Client: The target is the DUF2511 domain-containing protein from Cellulomonas sp. PSBB021: MFAAVAVLALTSCASESAPTDSISTNGKDLVAAKILEVWPLTVEEGLLECWPDQSVTFTVDDRIYAVNGRARGQLDEHADWADITDIALPGEGVNGSTLDLLDFVSYATNFC

The starting minibinder is: DRELLRRIVRIFAEGRKAGRPEEAFYEIVRRTGLSKEQVINILENHVDYKGELFELFERIRAQ

Predicted complex (target, then binder):
Amino acid sequence: MFAAVAVLALTSCASESAPTDSISTNGKDLVAAKILEVWPLTVEEGLLECWPDQSVTFTVDDRIYAVNGRARGQLDEHADWADITDIALPGEGVNGSTLDLLDFVSYATNFC
Amino acid sequence: DRELLRRIVRIFAEGRKAGRPEEAFYEIVRRTGLSKEQVINILENHVDYKGELFELFERIRAQ
């Protein structure tokens, strides 16, 4: 932590309290239930978490991935978060997202 | 509904890449008939919501 950042870090850390809810999510189950047409991630399952500011994250092992735009817009403020697009399957998308990722983001957001 | 979401995100991403996100926002409103708040909510979930977008959306809400 930089001396000049101490105050800003405290302000930013106020948004990192704890998730308000979580659900274990398995891609095969969501596709089988026809909730998604296709699983858009390179990993099969993880934990969706809702945060008080309506950010949504997906945790795989000990890596926290920012899922929706609210979470992805905070990556500069969360050194321990990564962008969900880092584990998205390859495909043509817009603004770094595939179209199949949009369906996953919609599902994840509706959980919250 | 998926087609609508795809169209919204595509229009905005292309406009943002071109340096004209406000034009893209109002194009989405015009094409979809959705309210400004509905479009803001969709974009807040599906694009990188950073400082420049925060300022844009606050300006749009004030209009």

Consultant: Every structure and outcome here is a computed prediction, and no binding has been measured.

Client: The first variant changes the binder's L to Q at position 5 and K to S at position 50. L5 grazes target L102 and S106; K50 rests on target G73. Does the modelled complex tighten or loosen?

Consultant: It loosens, with no dependable placement for the binder. Either substitution may remove useful packing. The starting design remains the reference, our best so far.

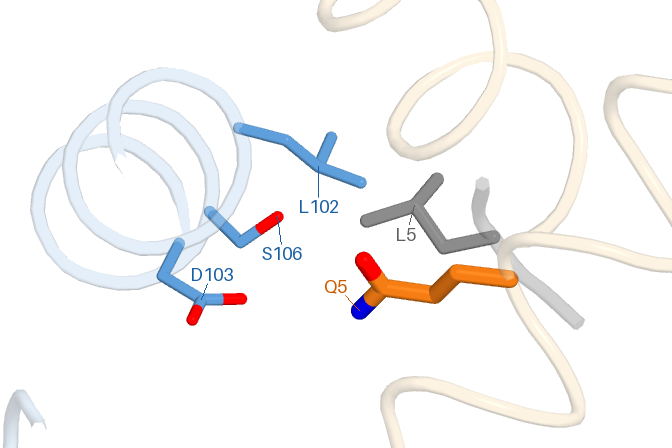
L to Q at position 5 near target L102, D103 and S106, with the old side chain gray, the new orange and the target blue. Throughout, dashed lines are the polar contacts of just the one model drawn; only those that persist from model to model count as bonds in the text.

Client: Take N to S at position 45 and D to N at position 48. N45 hydrogen-bonds to target N68; D48 forms a salt bridge with target R72. Is predicted binding up, down or flat?

Consultant: Down, and the pose is uncertain. Serine may fall short of N68, and asparagine lacks the charge that attracts R72.

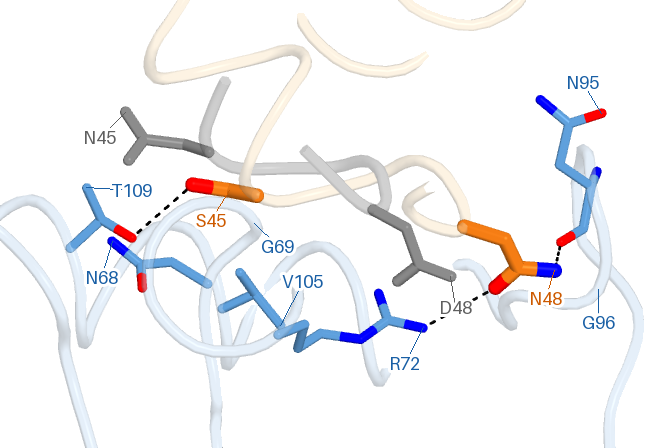
Substitutions at 45 and 48, with target N68, G69 and R72.

Client: I might order H to K at position 46 with D to E at position 48. H46 lies against target L102, V105 and S106; D48 pairs with target R72. Better or worse than the reference?

Consultant: Worse; predicted binding drops, with no reliable pose. Lysine's charge may suit that largely nonpolar patch poorly, though glutamate's extra length could also matter.

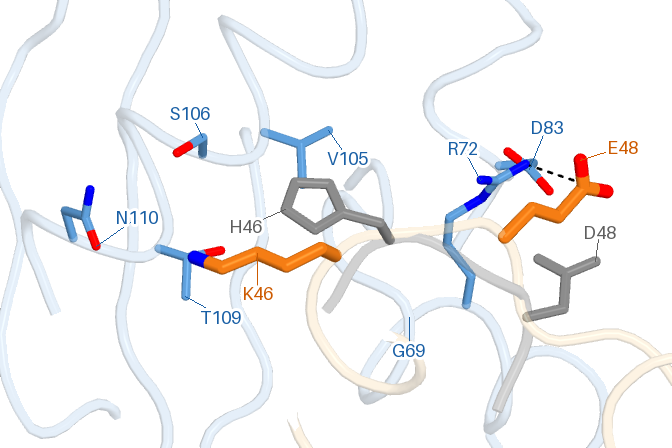
Substitutions at 46 and 48, with target R72, V105 and S106.

Client: How do R to K at position 6 and N to H at position 45 alter recognition? R6 leans on target L99; N45 meets target N68, G69 and T109.

Consultant: Predicted recognition worsens, leaving the new contacts unclear. Lysine may cover L99 less well, or histidine may fit poorly beside N68.

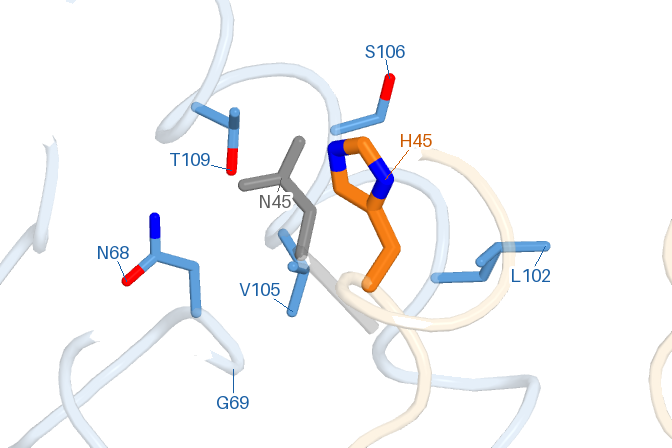
N to H at position 45, with target N68, G69 and T109.

Client: Consider L to Q at position 5 with R to Q at position 10. L5 brushes target L102 and S106, and R10 just reaches target V94. Tighter or looser?

Consultant: Looser in the model, without a settled pose. Both variants with Q5 lose ground, suggesting that a polar group is unwelcome there, but neither isolates it.

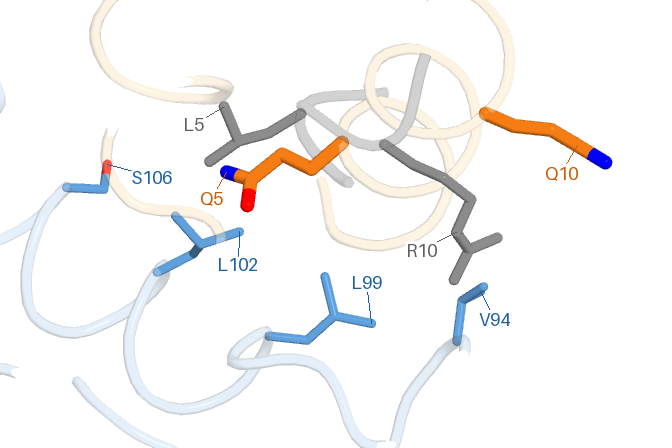
Substitutions at 5 and 10, with target V94, L102 and S106.

Client: Up, down or flat after N to E at position 45 and Y to F at position 49? N45 hydrogen-bonds to target N68; Y49 sits against target G69 and R70.

Consultant: Predicted binding goes down, and placement is doubtful. Glutamate may upset the hydrogen bonding, though losing tyrosine's hydroxyl could contribute.

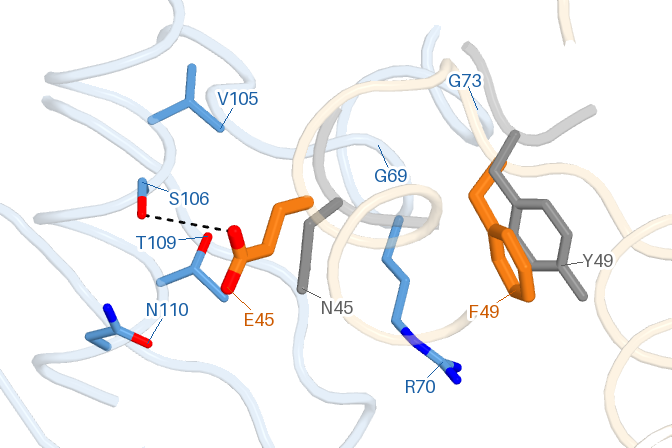
Substitutions at 45 and 49, with target G69, R70 and T109.

Client: Would R to E at position 10 with H to Y at position 46 be a better or worse order? R10 skims target V94; H46 covers target L102, V105 and S106.

Consultant: Neither; predicted binding is about the same, although the pose is unreliable. Tyrosine might preserve ring packing. The reference stays.

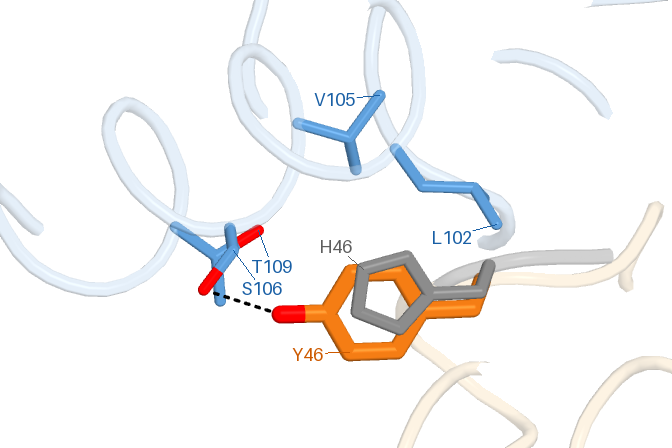
H to Y at position 46, with target L102, V105 and S106.

Client: What happens to recognition with V to L at position 9 and V to R at position 47? V9 contacts target V94; V47 grazes target G69.

Consultant: It worsens in the prediction, with no clear docking position. The larger side chains, one of them charged, may be hard to accommodate.

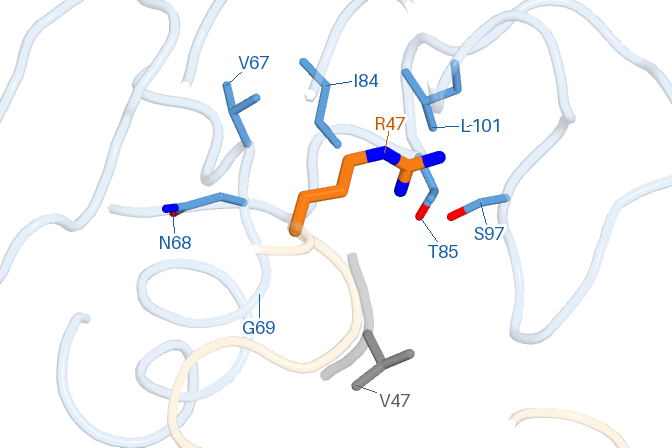
V to R at position 47, overlaid on the reference pose, with target N68, G69 and L101.

Client: Do H to F at position 46 and V to F at position 47 tighten or loosen the complex? H46 meets target L102, V105 and S106; V47 brushes target G69.

Consultant: They tighten the modelled complex, and this becomes the reference. F46 rests on target L102 and V105, while F47 only skims G69. Binder V9 and Y49 stop packing against target V94 and G69, respectively. Phenylalanine at 46 plausibly suits the nonpolar patch, but either substitution could be responsible.

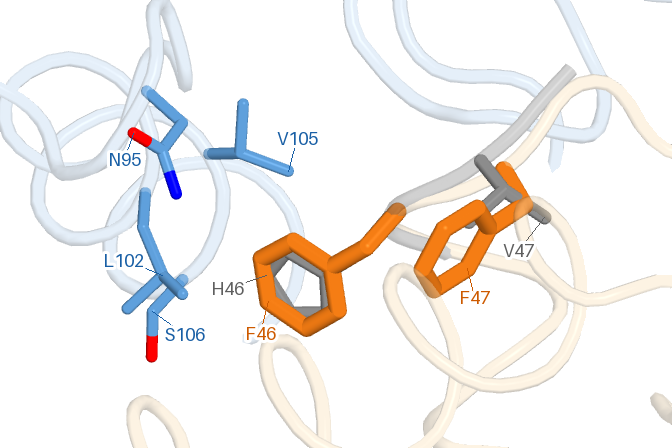
Substitutions at 46 and 47, with target N95, L102 and V105.

Client: Next come R to V at position 2 and E to R at position 44. R2 forms salt bridges with target E37 and D103, and E44 with target R70. Up, down or flat?

Consultant: Predicted binding is far down, with no trustworthy pose. Valine cannot form salt bridges, and arginine at 44 probably repels R70.

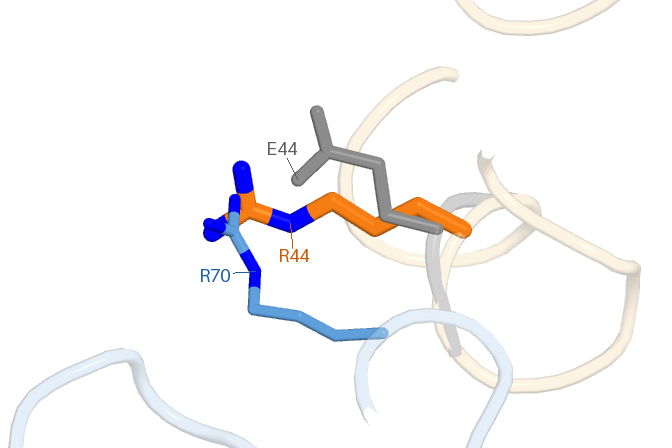
E to R at position 44, with target R70.

Client: I could order R to E at position 10 with K to N at position 36. R10 now grazes target L99; K36 has no lasting target contact. Better or worse?

Consultant: Better; predicted binding improves, and both enter the reference. E10 still grazes L99, N36 has no consistent partner, and binder L5 now nestles against target L102. The benefit may be indirect.

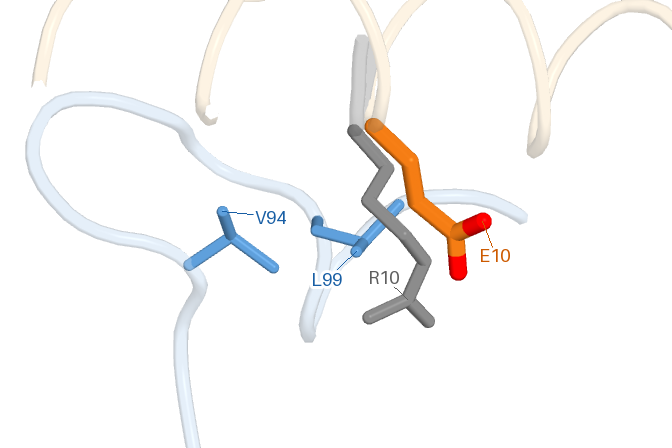
R to E at position 10, with target V94 and L99.

Client: How does recognition respond to R to A at position 6 and A to Y at position 13? R6 lies against target L99 and L102, and A13 against target V94.

Consultant: Modelled recognition worsens greatly, and the arrangement is uncertain. Alanine probably sacrifices packing from arginine's long chain, while tyrosine may crowd V94.

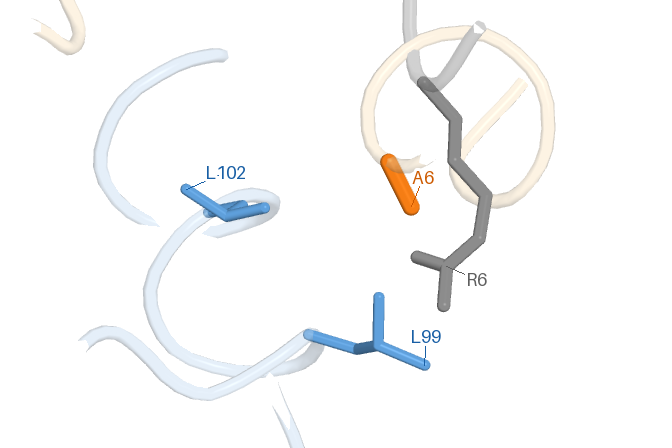
R to A at position 6, with target L99 and L102.

Client: Take L to M at position 5 and F to V at position 54. L5 contacts target L102; F54 has no stable target partner. Tighter or looser?

Consultant: Much tighter in the model, making this the reference. Neither new residue touches the target steadily, and binder R6 and A13 lose their packing against target L102 and V94, respectively. The contacts do not explain this gain.

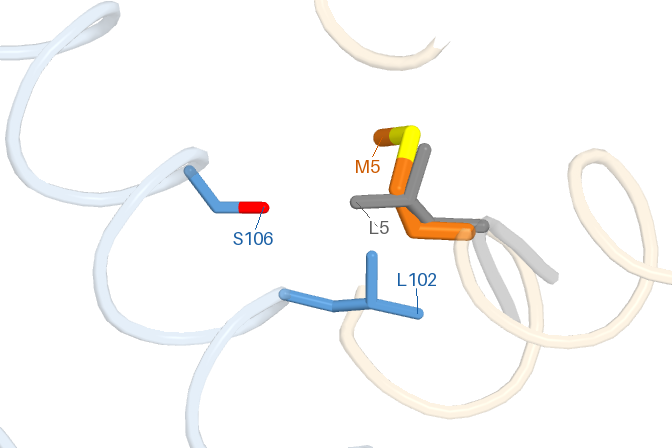
L to M at position 5, with target L102 and S106.

Client: Up, down or flat for N to Q at position 41 and E to W at position 44? N41 brushes target R70, which forms a salt bridge with E44.

Consultant: Sharply down in the prediction, without a credible pose. Losing the charge opposite R70 is a likely cause.

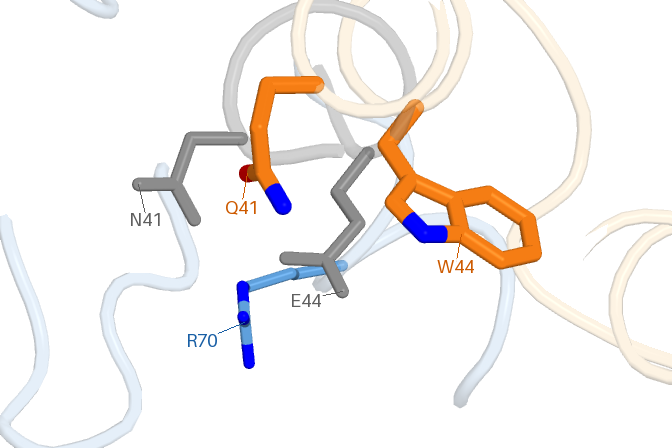
Substitutions at 41 and 44, with target R70.

Client: Suppose I order E to Y at position 44 with F to L at position 46. E44 pairs with target R70; F46 covers target L102 and V105. Better or worse?

Consultant: Far worse for predicted binding, with placement unresolved. Tyrosine cannot replace the salt bridge, and leucine may cover the patch less fully.

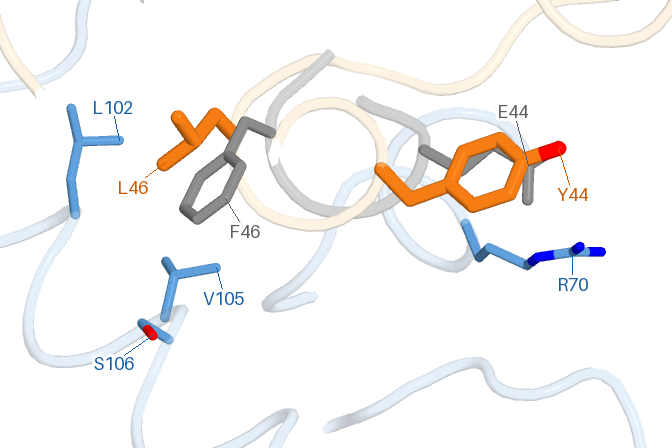
Substitutions at 44 and 46, with target R70, L102 and V105.

Client: How do F to M at position 46 and F to L at position 47 affect recognition? F46 sits on target L102 and V105; F47 skims target G69.

Consultant: Predicted recognition worsens. M46 keeps those partners and adds target S106, while L47 grazes target G69 and N95. Binder R2 loses its salt bridge to target E37 and its packing against target D103. Rigid rings may seat the binder better.

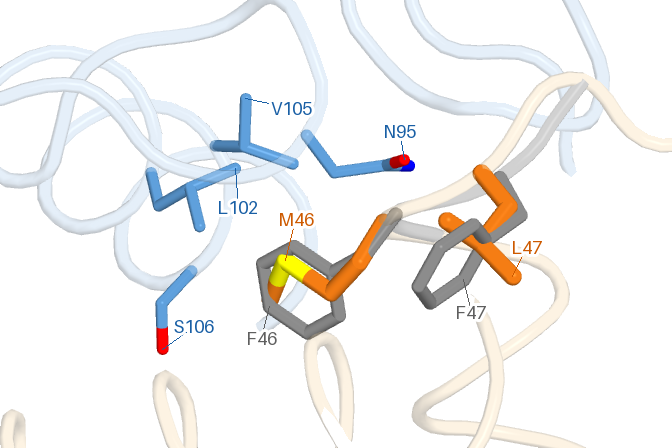
Substitutions at 46 and 47, with target N95, L102, V105 and S106.

Client: Do R to M at position 6 and F to S at position 47 tighten or loosen things? R6 rests on target L99; F47 lightly touches target G69.

Consultant: The modelled complex loosens greatly, with no dependable pose. Arginine's charge or phenylalanine's bulk may matter more than those contacts suggest.

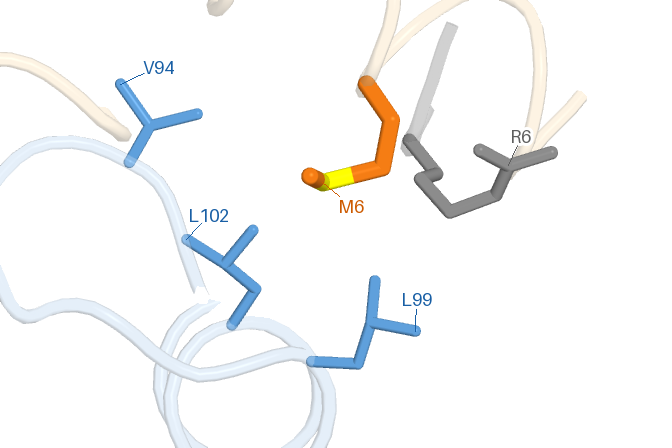
R to M at position 6, with target V94, L99 and L102.

Client: Which design is best overall?

Consultant: The one carrying M5, E10, N36, F46, F47 and V54, with a confidently modelled interface and far better predicted binding than the start: DRELMRRIVEIFAEGRKAGRPEEAFYEIVRRTGLSNEQVINILENFFDYKGELVELFERIRAQ

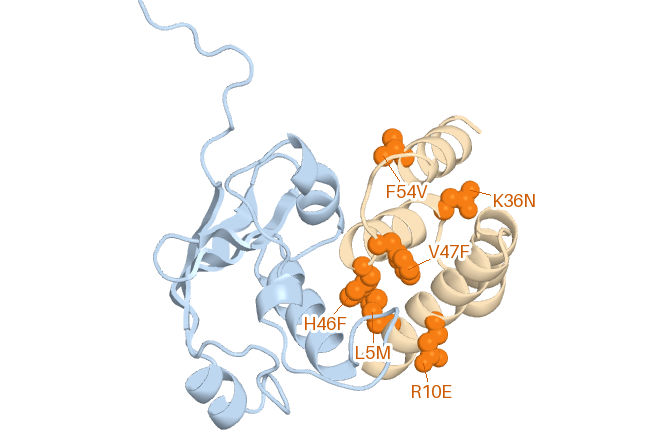
The final complex, with the target pale blue, the binder pale orange and substituted side chains as orange spheres.

Client: What does this target want from a binder?

Consultant: The predictions favor complementary charges: binder R2 facing target E37, D100 and D103, and acidic E44 and D48 facing target R70 and R72, respectively. Binder N45 offers an amide to target N68, while the backbones of binder 44, 45 and 49 hydrogen-bond to target G69.

They also favor packing, with binder F46 on target L102 and V105, binder R6 on target L99, and binder V9 on target L102. Keep F47 alongside F46, and retain the M5 and V54 pair and the E10 and N36 pair, despite their sparse contacts.

Avoid removing the acid at 44, replacing R2, R6 or N45, or exchanging the rings at 46 and 47 for flexible or small side chains. Since substitutions come in pairs throughout, each single-position preference remains an inference.